# Swapping residues in a nanobody against ribosomal RNA small subunit methyltransferase G

Target, bacterial ribosomal RNA small subunit methyltransferase G: MFHVEHSGGTAMVRPAGAGGPSPDLLREVLAEAGIEVFADVAERLAVHANEMLRWNRSIRLTAIADPVAVATKHVADSLLLLRFAPFPGRLLDFGSGAGYPGIPLALYLPGTRVTLLEASVKKCAFLSRVRGMLELSNVEVVQGRLDQRGNPALKTYDHIVTRATASPAEVIPLLSPYLSDGGRFLFMMGPGAREAVPESFPGAMVRRERFRLPRGMGEREILEVEYPGL

Starting nanobody, numbered sequentially along the chain: QVQLQESGGGLVQAGGSLRLSCAASGTIVSKNEIGWYRQAPGKEREFVATIYSTGSTNYADSVKGRFTISRDNAKNTVYLQMNSLKPEDTAVYYCAVLQYGYTIRHYWGQGTQVTVSS

Here is the predicted structure of the unmutated complex.
Amino acid sequence: MFHVEHSGGTAMVRPAGAGGPSPDLLREVLAEAGIEVFADVAERLAVHANEMLRWNRSIRLTAIADPVAVATKHVADSLLLLRFAPFPGRLLDFGSGAGYPGIPLALYLPGTRVTLLEASVKKCAFLSRVRGMLELSNVEVVQGRLDQRGNPALKTYDHIVTRATASPAEVIPLLSPYLSDGGRFLFMMGPGAREAVPESFPGAMVRRERFRLPRGMGEREILEVEYPGL
Amino acid sequence: QVQLQESGGGLVQAGGSLRLSCAASGTIVSKNEIGWYRQAPGKEREFVATIYSTGSTNYADSVKGRFTISRDNAKNTVYLQMNSLKPEDTAVYYCAVLQYGYTIRHYWGQGTQVTVSS
């Protein structure tokens, strides 16, 4: 939507001056990353980011508050996963935190069903608030830890993404029972983390891609580990 | 240049059916992610259905079991078969292609009006 006005429509409530990224800044930053968003998507990305910063006053959702840093290190970082599109079916955001990457992906890809798994009750309350504000019918919030006993609220997923600090060697065995046949993991890593990652994964096809964040805000790597079916 | 042209909208009684078509040029429907969206007056644009290059599909919960997305690769056209229509299905229906090239972007059609009378 061009901002706020349709024929007779009601504009989405905007956060009062939270000091986060504007929709225009988000469009500019994402365009630098080769990702076009229309005004309505940019508005909704801004609502998520600004609500995060509002809640950050009371609970620790992020160490990042500068609008350009939020636009690059959270939003653009999340949407770089689109270079690994398509995302048919179900996507699990493991350790979703403030909803990055899961919420930006759900906004950009409304046909993908996204589950946000988060252990913190307070962070899940934030995620549920954002889901309600944005009417994200393709998003589910699941509160819980995942250990060897499993989590009965989880389904199987075609894509499991994570920005959490746990290594692929720890995450893959833990989450493989929830990976659909032919599914994949996508690990969002900073430059240092890649040196602790195995060079191969038995039975899997591995793809690595490196990216520069817009505005010179650093480098990222996405590691795809895909388990083809039989 | 990608162009999308929707057709098949109109007025229909509740319980009736319509088939929408989206004819594409400048892109190949079988190689892209193509979806249907709708927008009712005073409401935000809502996802309806997607078909992926693999042929797999996803649907919004509100239409699952009533609507079917399909494609005809020879005609470079995507369809939305809408059965058991309800007044709340009244909206402008848009076709969209998500292209993953050098720039990742959506292309949208102009829309076609569907009106379901009670």
């Amino acid at each position: 939507m061009f901002h706020v006005e349709h024929s007779g429509g009601t504009a989405m409530v905007r956060p009062a001056g939270a000091g986060g990224p504007s929709p225009d800044l988000l469009r500019e930053v994402l365009a630098e990353a080769g990702i076009e968003v229309f005004a309505d998507v940019a508005e909704r990305l801004a609502v998520h980011a600004n609500e995060m910063l509002r809640w950050n006053r009371s609970i620790r959702l992020t160490a990042i508050a500068d609008p350009v840093a939020v636009a690059t290190k959270h939003v653009a970082d999340s949407l770089l996963l689109l270079r690994f599109a398509p995302f048919p079916g179900r996507l699990l955001d493991f350790g979703s935190g403030a909803g990055y990457p899961g919420i930006p992906l759900a906004l950009y890809l409304p046909g993908t069903r996204v589950t946000l798994l988060e252990a913190s009750v307070k962070k899940c309350a934030f995620l549920s608030r954002v889901r309600g504000m944005l009417e994200l019918s393709n998003v589910e919030v699941v509160q819980g830890r995942l250990d060897q006993r499993g989590n009965p609220a989880l389904k199987t997923y075609d894509h499991i993404v994570t920005r959490a600090t746990a290594s692929p060697a720890e995450v893959i065995p833990l989450l493989s029972p929830y990976l659909s046949d032919g599914g994949r993991f996508l690990f969002m890593m900073g430059p240092g983390a890649r040196e602790a990652v195995p060079e191969s994964f038995p039975g899997a096809m591995v793809r690595r891609e490196r990216f520069r964040l817009p505005r010179g805000m650093g480098e990222r790597e996405i590691l795809e580990v895909e388990y083809p079916g039989l | 240049q990608v162009q999308l042209q929707e057709s098949g909208g109109g007025l229909v009684q509740a319980g009736g059916s319509l088939r929408l078509s989206c004819a594409a040029s400048g892109t190949i429907v079988s190689k892209n992610e193509i979806g249907w969206y709708r927008q009712a007056p005073g409401k935000e644009r809502e996802f309806v259905a997607t078909i992926y290059s693999t042929g797999s599909t996803n649907y919004a919960d509100s239409v699952k079991g009533r609507f079917t997305i399909s494609r005809d690769n020879a005609k470079n056209t995507v369809y939305l078969q809408m059965n058991s229509l309800k007044p709340e299905d009244t909206a402008v229906y848009y076709c969209a292609v998500l292209q993953y090239g050098y720039t990742i972007r959506h292309y949208w059609g102009q829309g076609t009006q569907v009106t379901v009378s009670s």

All structures and binding effects here came from computation rather than experiment.

## Round 1: glutamate 33 to arginine, tyrosine 52 to tryptophan, arginine 105 to lysine

This variant was expected to be a much weaker binder than the starting parent sequence. Tyr52 in CDR2 had rested on the target's Pro86 and Pro88, which CDR1's Glu33 hardly reached, while Arg105 in CDR3 had formed a salt bridge with target Glu36. No reliable complex emerged, so the responsible swap was unclear.

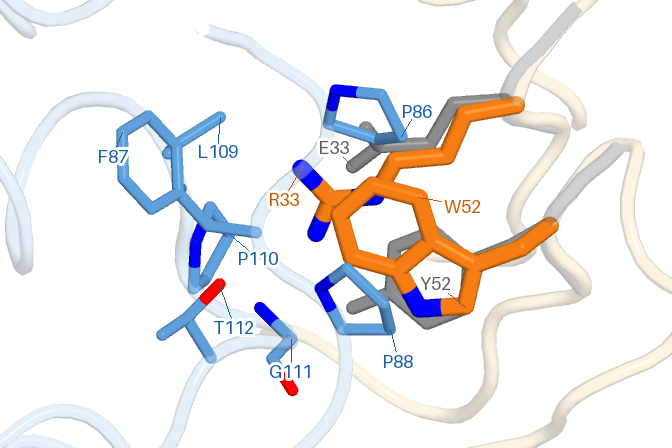
Tyrosine 52 to tryptophan and glutamate 33 to arginine, overlaid on the parent pose near target Pro86 and Pro88, with old side chains gray, new ones orange and target residues blue. Here and below, any dashes link polar atoms that lie close in one sampled model; the description keeps to bonds found in a majority of the models.

## Round 2: tyrosine 52 to methionine, leucine 98 to phenylalanine, glycine 101 to aspartate

The predicted loss was large, and the binding mode uncertain. In CDR3, Leu98 had packed against target Tyr108, and Gly101's backbone had hydrogen-bonded to target Arg83. Aspartate may have restricted that backbone, while methionine offered the prolines no flat ring.

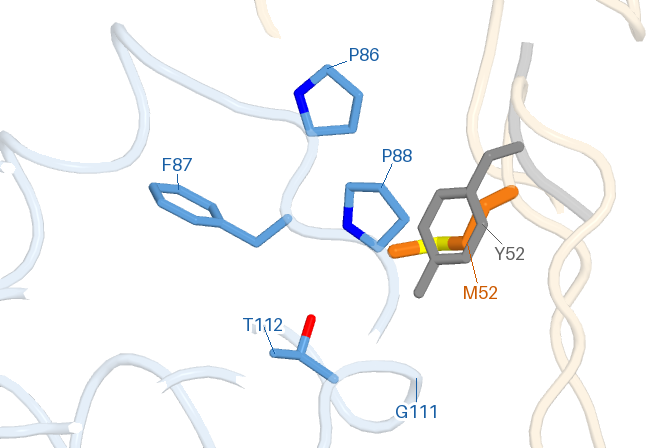
Tyrosine 52 to methionine, by target Pro86, Phe87 and Pro88.

## Round 3: glutamate 33 to aspartate, tyrosine 52 to arginine, leucine 98 to glutamate

These swaps were expected to reduce affinity sharply, and the variant could not be placed reliably. Two nonpolar contacts, with the target's prolines and Tyr108, now depended on charged side chains, which are costly to strip of water.

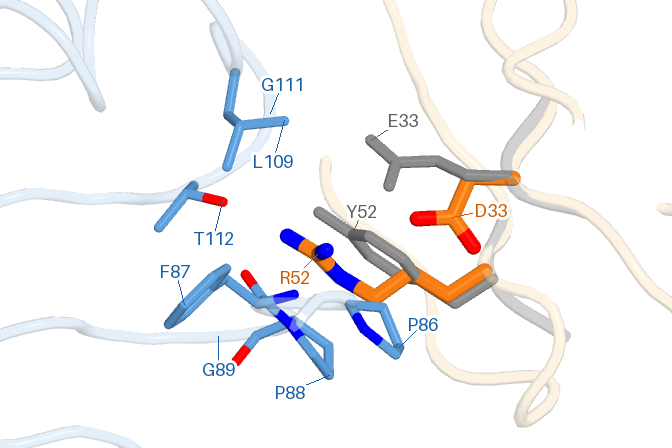
Tyrosine 52 to arginine and glutamate 33 to aspartate, overlaid on the parent pose near target Pro86, Pro88 and Leu109.

## Round 4: tyrosine 52 to leucine, serine 56 to glycine, threonine 103 to glutamate

Another large predicted loss followed, with no dependable pose. Ser56 had only grazed target Pro88, and Thr103 had brushed target Gly34 and Glu36. Glutamate may have repelled Glu36, and leucine may have covered the prolines less well than a ring.

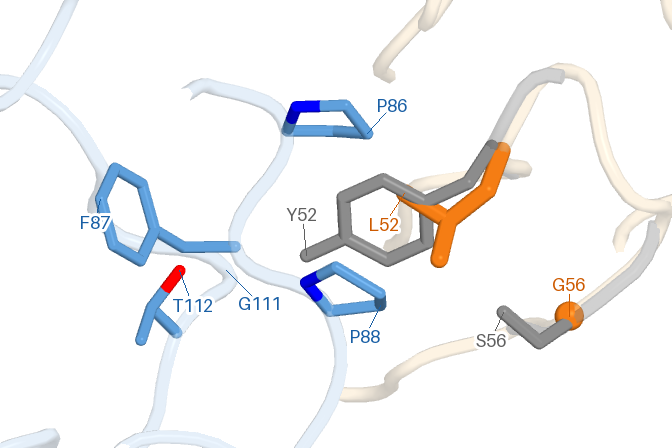
Tyrosine 52 to leucine and serine 56 to glycine, overlaid on the parent pose near target Pro86 and Pro88.

## Round 5: leucine 98 to isoleucine, tyrosine 100 to asparagine, isoleucine 104 to asparagine

This CDR3 variant was expected to bind far more weakly. Tyr100 had leaned on target Ala85. Ile104 had nestled among target Ile35, Leu82, Arg83 and Tyr108, its backbone hydrogen-bonding to those of Gly34 and Glu36. Polar asparagine probably suited that largely hydrophobic pocket poorly, though no trustworthy structure showed it.

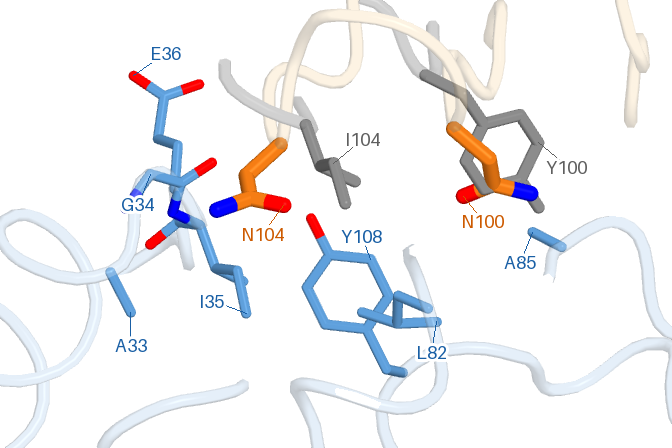
Isoleucine 104 and tyrosine 100 to asparagine, overlaid on the parent pose near target Ile35, Leu82, Ala85 and Tyr108.

## Round 6: threonine 50 to tyrosine, tyrosine 52 to tryptophan, tyrosine 100 to phenylalanine

Predicted affinity fell steeply, and the pose was unresolved. Thr50 had sat just within reach of target Gly111, so enlarging both it and residue 52 may have crowded CDR2 against that target loop. Phenylalanine's separate effect could not be judged.

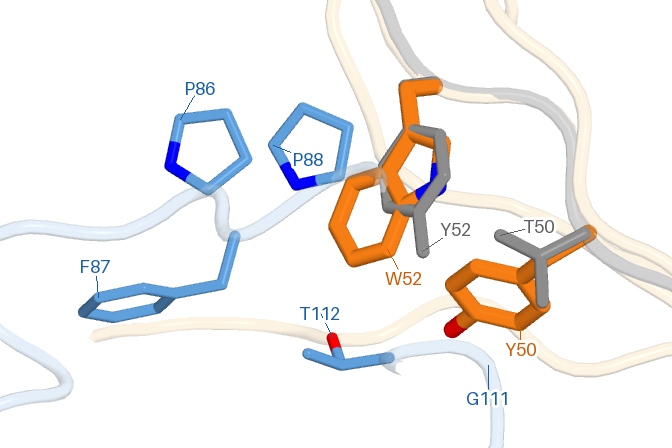
Tyrosine 52 to tryptophan and threonine 50 to tyrosine, overlaid on the parent pose near target Pro88 and Gly111.

## Round 7: tyrosine 52 to aspartate, leucine 98 to arginine, isoleucine 104 to aspartate

The result was a heavy predicted loss, without a credible complex. All three positions had made nonpolar contacts, and burying aspartate in Ile104's pocket seemed especially unfavorable.

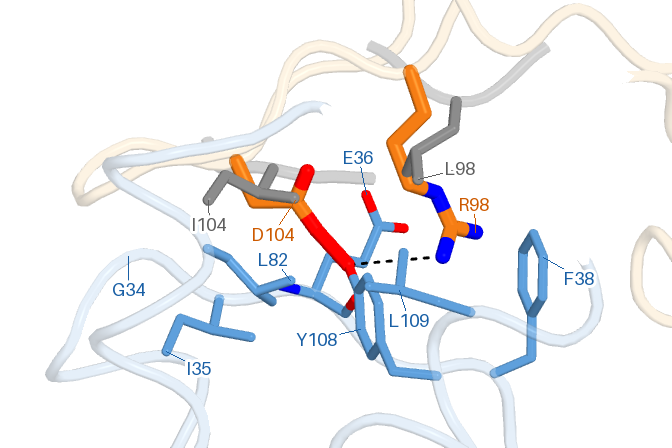
Isoleucine 104 to aspartate and leucine 98 to arginine, near target Ile35, Leu82 and Tyr108.

## Round 8: tyrosine 52 to phenylalanine, tyrosine 100 to phenylalanine, threonine 103 to leucine

This combination was expected to enhance affinity and became the parent sequence. Phe52 lay against target Phe87 and Pro88, where tyrosine had met Pro86 and Pro88. Phe100 kept the contact with target Ala85, and Leu103 packed against target Gly34, which threonine had only skimmed. Keeping both rings while shedding three hydroxyls plausibly suited these nonpolar surfaces, but no swap could take sole credit.

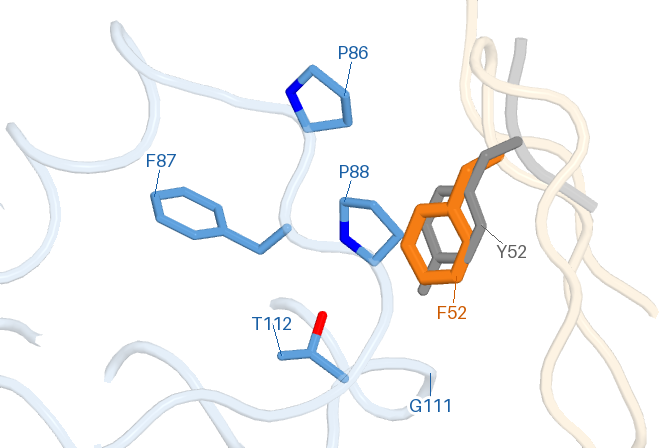
Tyrosine 52 to phenylalanine, by target Pro86, Phe87 and Pro88.

## Round 9: phenylalanine 52 to tyrosine, threonine 54 to serine, histidine 106 to isoleucine

Against the new parent sequence, this was a large predicted loss with an uncertain pose. Thr54 had lightly touched the target's prolines, and His106 had rested on target Tyr108. Since Tyr52 had been tolerated at the start, these contacts did not explain the size of the drop.

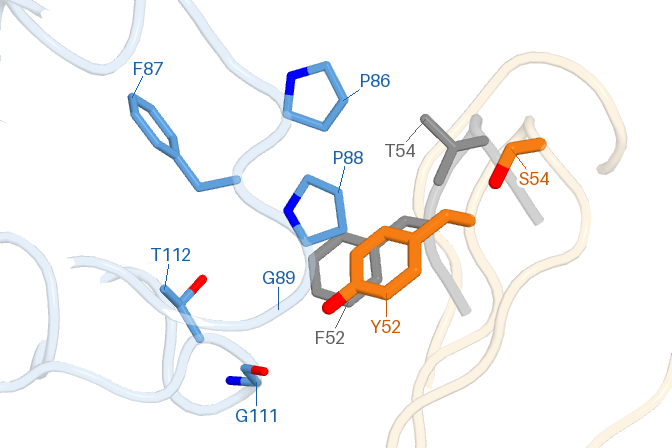
Phenylalanine 52 to tyrosine and threonine 54 to serine, near target Pro86 and Pro88.

## Round 10: phenylalanine 52, asparagine 58 and isoleucine 104, each to tryptophan

A much weaker binder was predicted, and no convincing arrangement appeared. Asn58 in CDR2 had hydrogen-bonded to target Arg113 and the Gly111 backbone. Tryptophan was unlikely to reproduce both bonds, and may have overfilled Ile104's pocket.

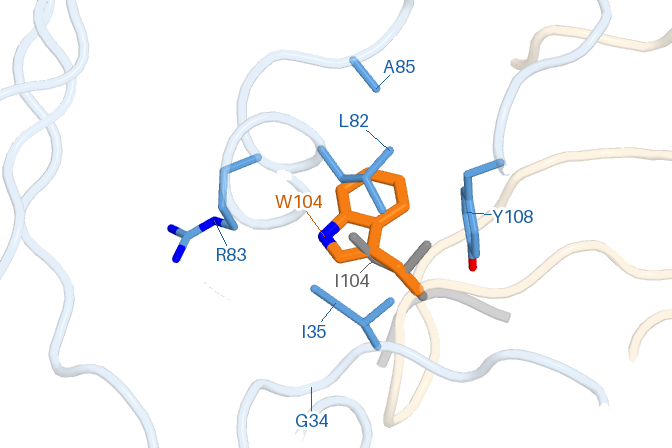
Isoleucine 104 to tryptophan, among target Ile35, Leu82, Arg83 and Tyr108.

## Round 11: phenylalanine 52 to tyrosine, serine 53 to arginine, tyrosine 102 to phenylalanine

These swaps were expected to reduce affinity greatly. Tyr52 kept target Pro88 and hydrogen-bonded to the Gly111 backbone, but lost Phe87. Arg53 found no lasting partner, whereas serine had grazed target Pro86, and Phe102 preserved the backbone bond to target Arg83. Such modest changes explained the loss only partly.

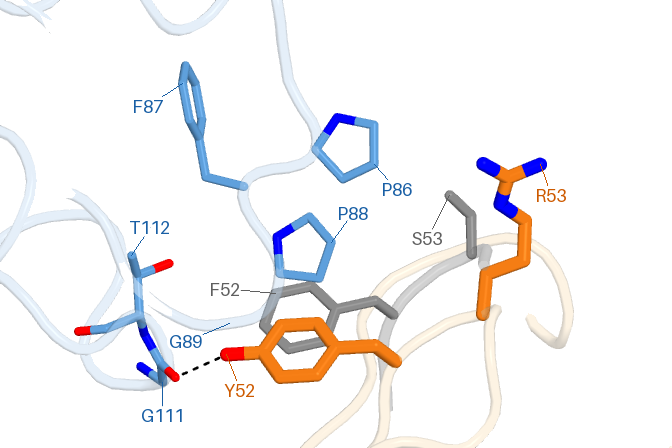
Phenylalanine 52 to tyrosine and serine 53 to arginine, near target Phe87, Pro88 and Gly111.

## Round 12: serine 56 to glycine, leucine 98 to lysine, phenylalanine 100 to leucine

Predicted binding was far weaker, with no settled pose. Lysine brought charge to the contact with target Tyr108, and leucine removed the ring over target Ala85. Either could have hurt, as could glycine loosening CDR2.

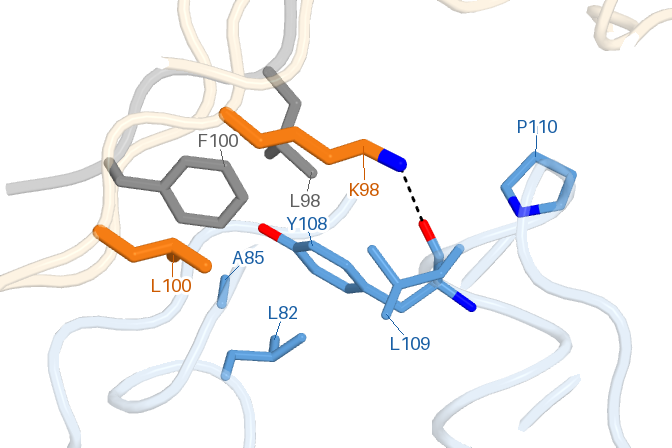
Phenylalanine 100 to leucine and leucine 98 to lysine, near target Ala85 and Tyr108.

## Round 13: phenylalanine 52 to tyrosine, serine 53 to arginine, leucine 98 to tyrosine

This variant was expected to be a weaker binder, though by less than in round 11. The nanobody shifted, with Tyr98 packing against target Tyr108 and Leu109 and hydrogen-bonding to the Tyr108 backbone. Phe100 also reached Leu109. However, Tyr52 traded target Phe87 for Pro86, and Arg53 again lacked a steady partner. The added contacts apparently did not compensate.

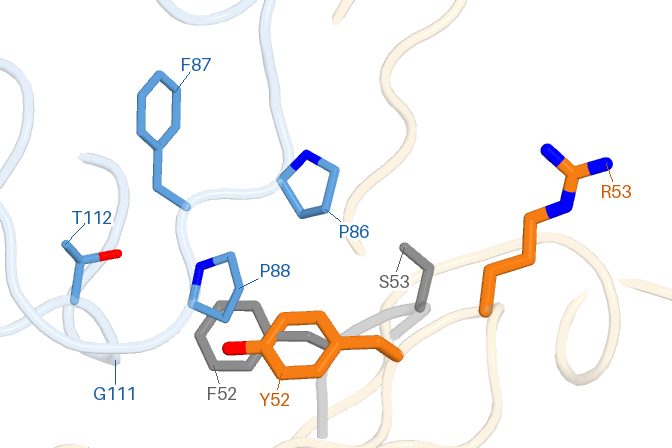
Phenylalanine 52 to tyrosine and serine 53 to arginine, near target Pro86, Phe87 and Pro88.

## Round 14: valine 29 to serine, arginine 105 to lysine, histidine 106 to isoleucine

This set gave a predicted gain and was carried forward. Ile106 kept histidine's contact with target Tyr108 and added a backbone hydrogen bond to target Glu36. Lys105 gave up the Glu36 salt bridge, and CDR1 position 29 had no steady contact before or after.

Elsewhere, Phe100 reached target Leu82 and Asn58 packed against target Gly111, while Leu98 left Tyr108 and framework Asp61 lost its salt bridge with target Arg113. Better packing may have outweighed the lost charge pairs. Lys105 and Ile106 had each appeared in a losing variant, so their company evidently mattered.

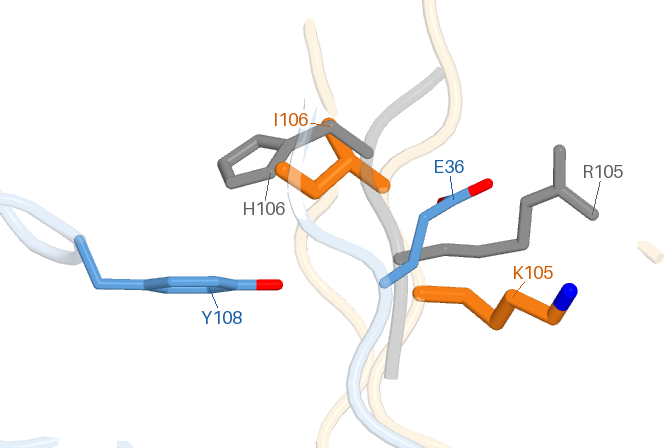
Histidine 106 to isoleucine and arginine 105 to lysine, by target Glu36 and Tyr108.

## What this target wants from a binder

The best design combined the swaps of rounds 8 and 14, and was expected to be a much stronger binder than the start, with a confidently modelled interface.

Final sequence: QVQLQESGGGLVQAGGSLRLSCAASGTISSKNEIGWYRQAPGKEREFVATIFSTGSTNYADSVKGRFTISRDNAKNTVYLQMNSLKPEDTAVYYCAVLQFGYLIKIYWGQGTQVTVSS

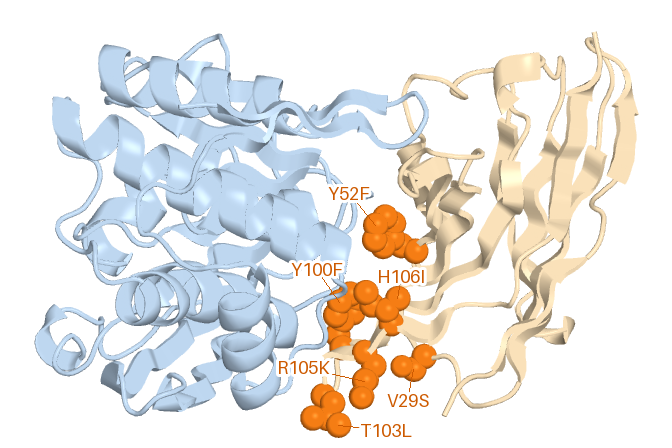
The final complex, with the target pale blue, the nanobody pale orange and side chains differing from the start as orange spheres.

The predictions favored a largely hydrophobic CDR3: Ile104 in the target's Ile35, Leu82, Arg83 and Tyr108 pocket, Phe100 over Leu82, Ala85, Pro86 and Leu109, Leu103 against Gly34, and Ile106 against Tyr108. Backbone hydrogen bonds tied this loop to target Gly34 and Glu36.

In CDR2, they favored phenylalanine at 52 against target Pro86, Phe87 and Pro88, and a small polar Asn58 bonding to Gly111 and Arg113. Framework Tyr37 and Phe47 covered target Pro110, while the nanobody's Trp108 met target Phe38.

The predictions disfavored variants with charge at 52, 98 or 104, asparagine at 100 or 104, or tryptophan at 52, 58 or 104, although these swaps were never tested alone. Salt bridges to target Glu36 and Arg113 appeared dispensable.